The binder covers a patch of aromatic side chains, and the adjoining helix face, on a cytochrome b5 heme-binding domain-containing protein from Aspergillaceae. All structures and binding effects here come from a prediction model, not from measurement.

Target sequence: MPTPNNNLDPPRYDPISFEELTQSDGSHPNRPILVAIKGVVFDVSSNPAFAPGGCYHVFAGKDASHAMACSSRNPKDCTAECHDIGDAEQTILDEWFECYRRKYNIVGTVMEGDQDEREDADTEDIF

Starting minibinder: SLAERLRRRIEFALDELESFGGGAEFRSFAREMRALRESPNEEAERRFNEVLVRFLRAMREEERR

The two are predicted to dock like this:
Amino acid sequence: MPTPNNNLDPPRYDPISFEELTQSDGSHPNRPILVAIKGVVFDVSSNPAFAPGGCYHVFAGKDASHAMACSSRNPKDCTAECHDIGDAEQTILDEWFECYRRKYNIVGTVMEGDQDEREDADTEDIF
Amino acid sequence: SLAERLRRRIEFALDELESFGGGAEFRSFAREMRALRESPNEEAERRFNEVLVRFLRAMREEERR
């Protein structure tokens, strides 16, 4: 009986760096296998298709958003950039995202390593 | 080519959705996808999008009965 996984952990939205994502590609036995879709990081370790040699290993440790929208396993399509995909591709991406939410634990969100803290200088004193 | 691209997209969807279990709905989906491979043209690519979205949505609603 095809059902979603009912034993999912509550979602976590902790920031995960792009470097941590790329290291979680199935080549390190002490790390989970992670895939990012629409900025959300899923733990896909339970599915051997993502392990080395599996048919989806190309997505391991990568953002699969563009690839899912286009139904592609080409490594060049493993990117978060979906600037000009059409409405049909966007709809497909959204539906895949919902399928992943029902099957895999959400373990974080992708954070670009951008430090945009511009301190507002207090006008304490200037000499 | 168009035919090769459509075949890859169909195999992508079949492989991914097989991991969700092989019920009668998946078998019906697979039958529709194989039919699209038989006549690969621009209409078949649009129908691929429509069939895939319909099936993904049906999977979200599988317990509403």
């Amino acid at each position: 009986m095809p059902t979603p996984n009912n034993n999912l952990d509550p979602p976590r939205y902790d920031p995960i760096s792009f470097e941590e994502l790329t290291q979680s590609d199935g080549s390190h036995p002490n790390r989970p296998i992670l895939v990012a879709i629409k900025g959300v990081v899923f733990d896909v370790s339970s599915n051997p298709a993502f392990a080395p040699g599996g048919c989806y290993h190309v997505f391991a440790g990568k953002d699969a958003s563009h690839a899912m929208a286009c139904s592609s396993r080409n490594p060049k399509d493993c990117t978060a950039e979906c600037h000009d995909i059409g409405d049909a591709e966007q709809t497909i991406l959204d539906e895949w995202f919902e399928c992943y939410r029902r099957k895999y634990n959400i373990v974080g969100t992708v954070m670009e390593g951008d430090q945009d803290e511009r301190e507002d200088a207090d006008t304490e004193d200037i000499f | 080519s168009l035919a090769e691209r459509l075949r890859r997209r169909i195999e992508f969807a079949l492989d991914e959705l097989e991991s969700f279990g092989g019920g009668a709905e998946f078998r019906s989906f697979a039958r529709e996808m194989r039919a699209l491979r038989e006549s690969p043209n621009e209409e078949a690519e649009r129908r691929f999008n429509e069939v895939l979205v319909r099936f993904l949505r049906a999977m979200r609603e599988e317990e509403r009965r």

Binder helix 1 lies across target Y56, F59, S71, R73 and W96. Binder helix 3 follows the target helix that runs from A88 and I92, past acidic E95 and E98, to basic R102 and K103.

## Round 1: R60K

Binder R60, on helix 3, forms a salt bridge with target E95 and rests against E98. The predicted verdict on R60K is neutral, and it is not kept. Lysine makes the same contacts, so either positive side chain seems to serve.

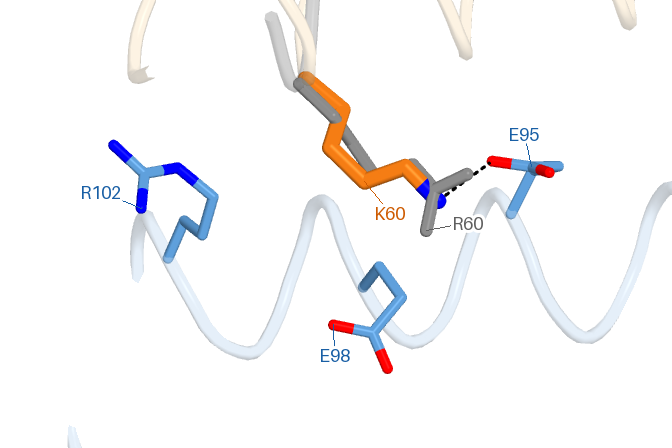
R60K beside target E95, E98 and R102, with the old side chain gray, the new one orange and the target blue. In every panel, a dashed line is a polar contact in that particular model; only those that persist from model to model count as bonds in the text.

## Round 2: E62D

Binder E62, also on helix 3, makes no lasting target contact. The E62D variant is expected to bind about as tightly as the starting design, which stays. Aspartate keeps the charge and likewise finds no partner.

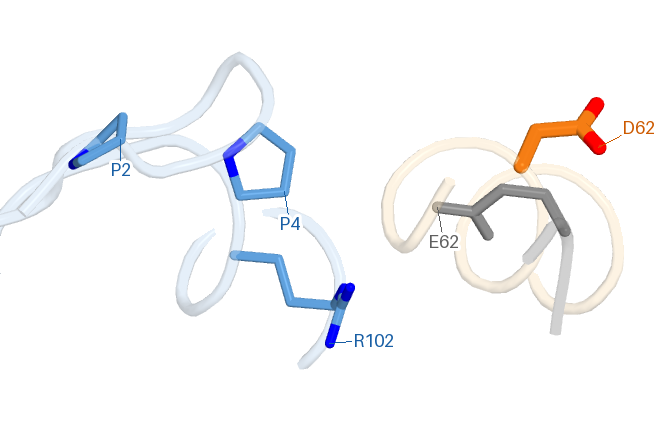
E62D with target P2, P4 and R102.

## Round 3: R8Y/F12Y/D15I/L56N

On binder helix 1, R8 grazes target S71, F12 nestles among Y56, F59, M68 and W96, and D15 pairs with R73. On helix 3, L56 leans on target E95 and W96. With these substitutions, the binder is predicted to bind far worse. No reliable pose emerges. Added polarity at hydrophobic contacts and a lost charge pair are both plausible causes.

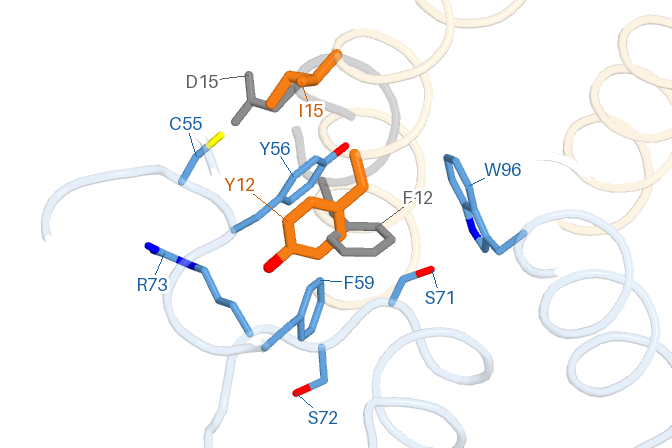
F12Y and D15I among target Y56, F59, R73 and W96.

## Round 4: F12K/F48Y/L56H/E63D

Binder F12 and L56 change again, along with two helix 3 residues: F48, against target S71, and E63, paired with R102. In the model, the set strongly disfavors complex formation. The binder cannot be placed with confidence. Burying lysine among aromatics could be costly, though its effect is not isolated.

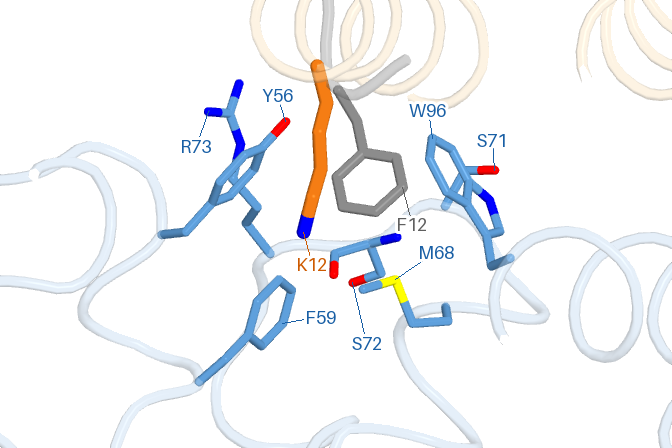
F12K, laid onto the earlier design's pose, among target Y56, F59, M68 and W96.

## Round 5: F20Y

Binder F20, on helix 1, lies against target C99 and K103. From what the model says, F20Y greatly enhances binding, making this the best design so far.

Curiously, the tyrosine holds no stable target contact. The pose shifts and binder M59 meets target C99, while binder F12 loses M68 and its backbone hydrogen bond to Y56, and binder E16 loses its hydrogen bond to Y100. The new seating may be the benefit, but the contacts do not explain so large a gain.

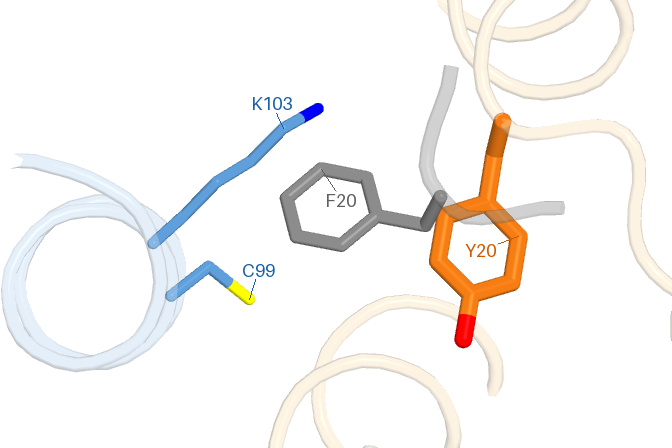
F20Y with target C99 and K103.

## Round 6: S19D/A24S/E63L

In the shifted pose, binder S19 on helix 1 only brushes target N47, E63 barely reaches R102, and A24 on helix 2 has no partner. The computed consequence is strengthened binding, and all three are carried forward.

Binder D19 and S24 make no steady contacts, but L63 settles against target C99, R102 and K103. Binder E16 gains a salt bridge to K103, while L56 loses C99. Leucine plausibly suits the cysteine and the aliphatic stems of the basic residues, although the credit is shared.

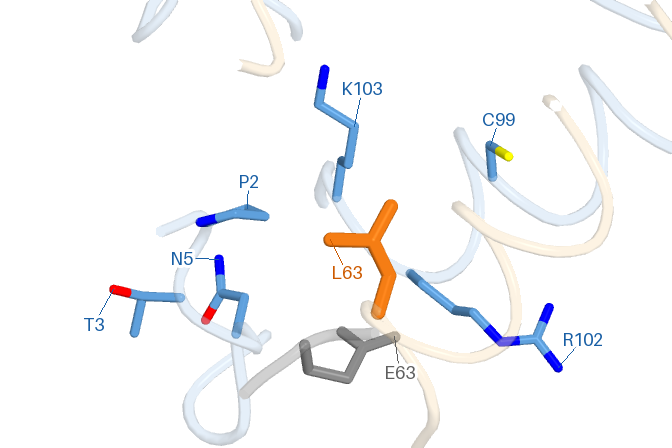
E63L with target C99, R102 and K103.

## Round 7: E11Q/E16V/D19E/R60K

On helix 1, binder E11 skims target R73, E16 engages Y56, W96 and K103, and D19 is unpartnered. Binder R60 pairs with target E95 but sits near positively charged R102. The predicted verdict is a gain, giving a new best design so far.

Binder V16 gives up polar bonds to lie against target Y56 and W96, and the longer E19 hydrogen-bonds to N47 and Y56. Binder K60 keeps the E95 bridge without the close like-charge approach, while Q11 remains peripheral. Better packing, longer reach and less repulsion could each contribute; R60K alone was neutral in the earlier pose.

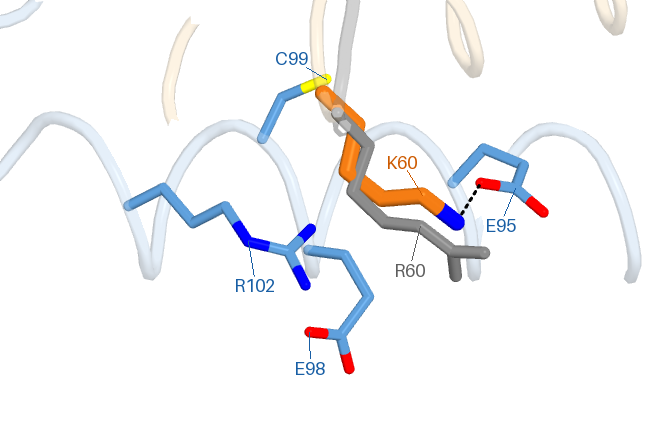
R60K with target E95, E98, C99 and R102.

## Round 8: F12Y/E19D/L56R/R64K

Binder F12 occupies the aromatic patch, E19 bonds to target N47 and Y56, and L56 covers I92, E95 and W96. Binder R64, in the tail, lies near target R102. This variant is expected to bind far less tightly than the best design so far. It has no dependable pose, but arginine may fit poorly against I92 and W96, and aspartate may fall short of glutamate's partners.

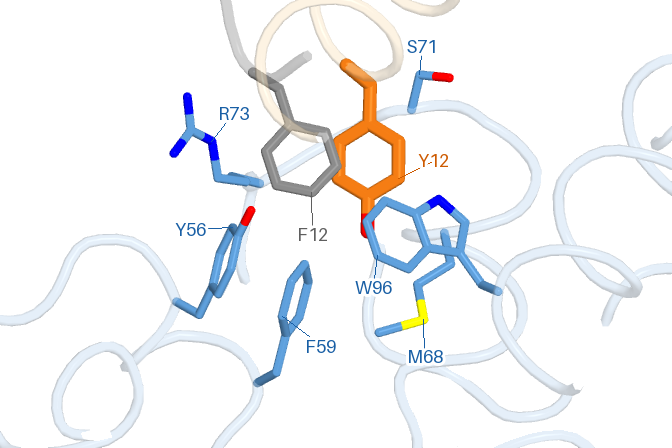
F12Y among target Y56, F59, R73 and W96.

## Round 9: R54E

Binder R54, on helix 3, has no regular target partner. With R54E, the binder is predicted to bind about equally well, and arginine stays. Glutamate is also unengaged, which probably explains why reversing the charge matters little. Binder K60 adds a backbone hydrogen bond to target R102, without evident benefit.

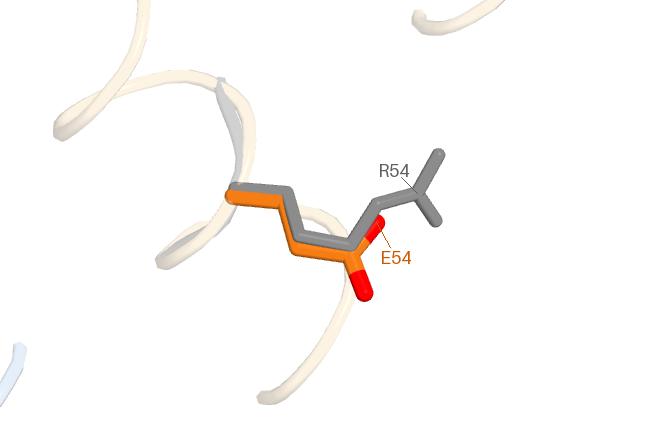
R54E, with no target residue close enough to draw.

## Round 10: R9N

Binder R9, on helix 1, hydrogen-bonds to the backbone of target C70 and touches S71. R9N likely leaves modelled complex formation unaffected and is not adopted. Asparagine keeps both contacts, and binder F48 settles onto S71. A backbone partner apparently needs no positive charge.

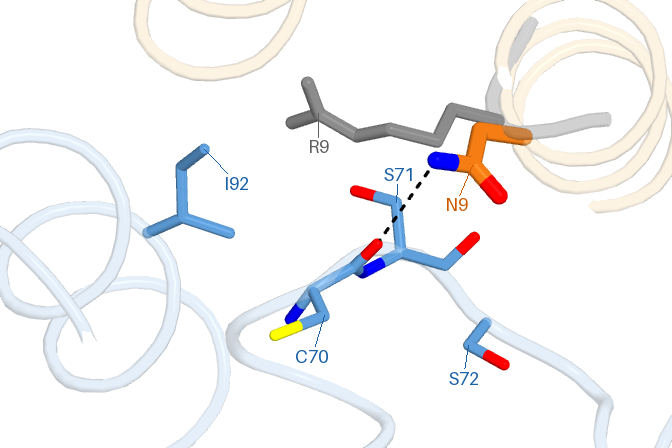
R9N with target C70, S71, S72 and I92.

## Round 11: L52M

Binder L52, on helix 3, sits on target I92. According to the model, L52M has little effect on binding, so leucine remains. Methionine reaches both I92 and W96, and binder F48 again meets target S71. Extra contact need not mean a better interface, perhaps because methionine's flexibility offsets it.

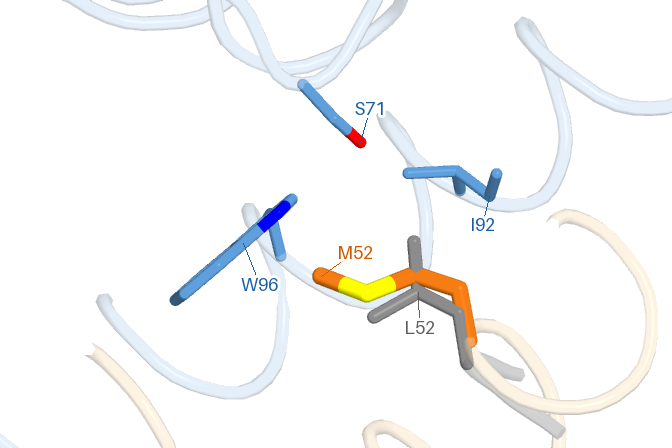
L52M with target S71, I92 and W96.

## Round 12: L56I

Binder L56 spans target I92, E95 and W96. The computed consequence of L56I is preserved binding, and it is not carried forward. Isoleucine loses I92, binder F12 loses W96 and binder M59 loses C99, while K60 picks up C99 and a backbone hydrogen bond to R102. The interface seems able to adjust around a similar hydrophobic residue.

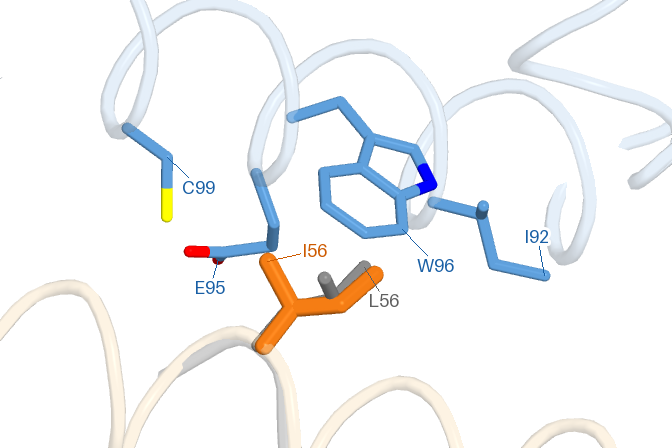
L56I with target I92, E95, W96 and C99.

## Round 13: F12M/V16L/L56V/R65E

Binder F12, V16 and L56 all touch target W96, while R65 in the tail rests on N6. The predicted verdict is a large loss.

Binder M12 keeps target F59 but misses Y56 and W96. L16 retains valine's partners, V56 loses I92, and E65 lets go of N6. Thinner coverage of the hydrophobic center is a likely cause, though round 12 tolerated some of the same losses.

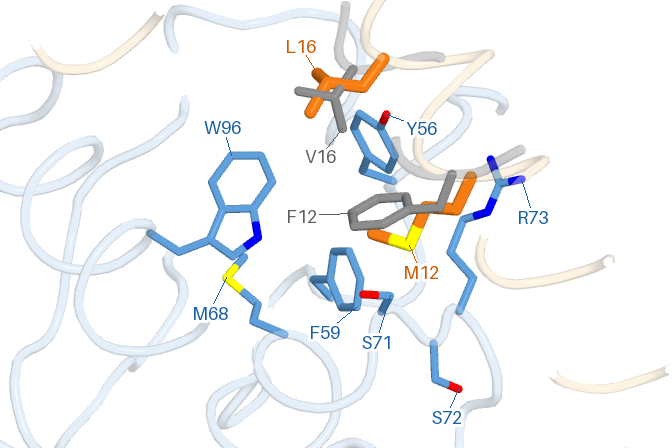
F12M and V16L among target Y56, F59, S71 and W96.

## Round 14: F48L/N49L/K60Q/L63F

Along helix 3, binder F48 grazes target S71, N49 meets A88 and I92, K60 bridges to E95, and L63 covers C99 and R102. This variant is expected to bind much less tightly than the best design so far.

Yet contacts remain plentiful. Binder L48 disengages, but L49 keeps its neighbors, Q60 hydrogen-bonds to target E95, and F63 adds P4 and K103. Losing the salt bridge at position 60 may matter, but the contacts do not settle it.

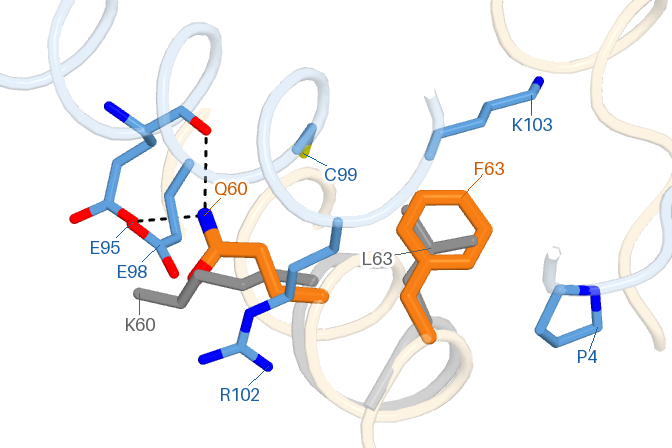
K60Q and L63F with target P4, E95, C99, R102 and K103.

## Round 15: R9N/F12R/L63E/R64F

Binder R9 bonds to target C70, F12 fills the aromatic patch, L63 lies on C99 and R102, and R64 sits near R102. With all four changed, the binder is predicted to bind far worse, and its placement becomes uncertain. Since R9N alone was neutral, suspicion falls on the others, especially the charges replacing hydrophobic F12 and L63.

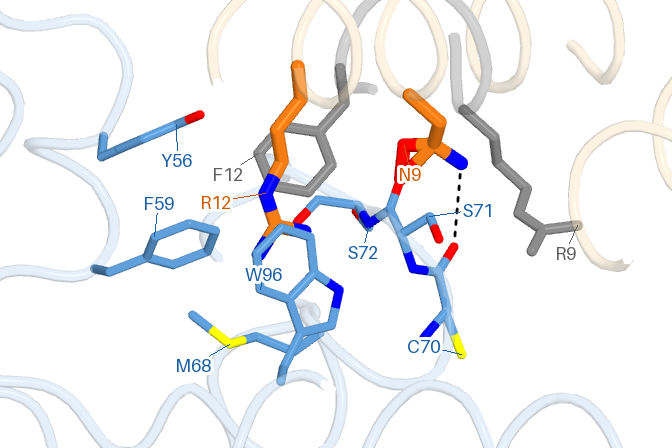
F12R and R9N among target Y56, F59, C70, S71 and W96.

## Round 16: F12Y/F48Y/E62V/R64Q

Binder F12 changes with three peripheral residues: F48 by target S71, E62 by P2 and P4, and R64 by R102. In the prediction, this set strongly disfavors complex formation.

Binder Y12 stays in the patch but loses target W96, and N49 loses A88. Y48 hydrogen-bonds to target S71 and Y20 to K103, while Q64 touches R102 and V62 is free. The patch may accommodate a hydroxyl poorly, consistent with rounds 3 and 8, but F12Y is never tested alone.

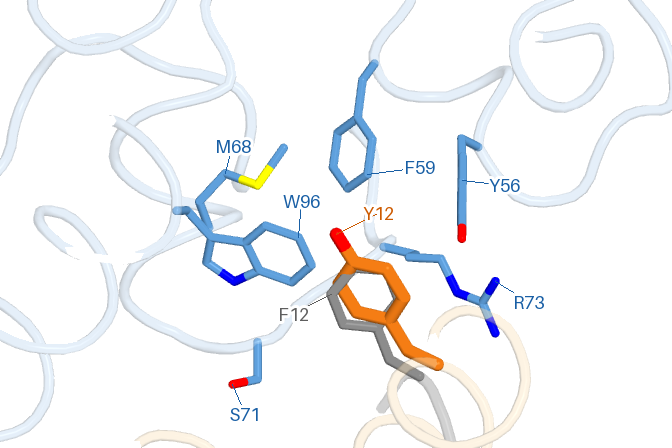
F12Y among target Y56, F59, S71 and W96.

## The final design

The best design overall comes from round 7. It carries E11Q/E16V/S19E/F20Y/A24S/R60K/E63L and is predicted to bind far better than the start, with a confidently modelled interface.

Final sequence: SLAERLRRRIQFALDVLEEYGGGSEFRSFAREMRALRESPNEEAERRFNEVLVRFLRAMKEELRR

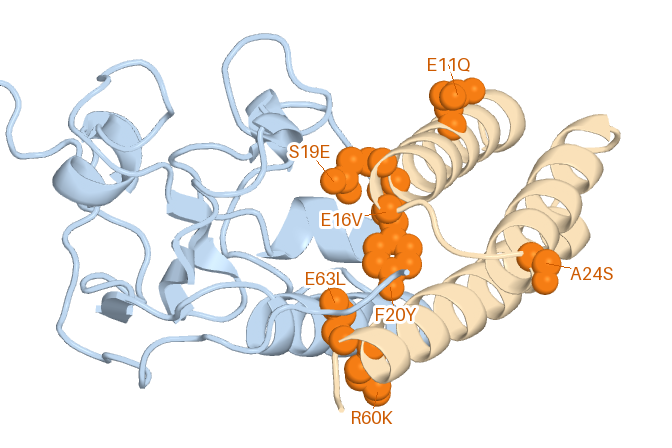
The final complex, with the target pale blue, the binder pale orange and side chains that differ from the start as orange spheres.

## What this target wants

The predictions favor a hydrophobic center: binder F12 and V16 against target Y56 and W96, and leucine or a similar residue at binder positions 52 and 56, over I92 and W96. Tyrosine at binder position 20 is the only individually demonstrated gain, apparently acting through the pose.

Around that center, they favor a hydrogen-bonding residue at binder position 9 for target C70, aspartate at 15 for R73, glutamate at 19 for N47 and Y56, positive charges at 57 and 60 for E95, and leucine at 63 against C99 and R102.

They argue against replacing binder F12 or putting polar or charged residues at 56. Every such variant fares far worse, though always alongside other substitutions. Single changes at the unengaged positions 54 and 62 bring no predicted benefit.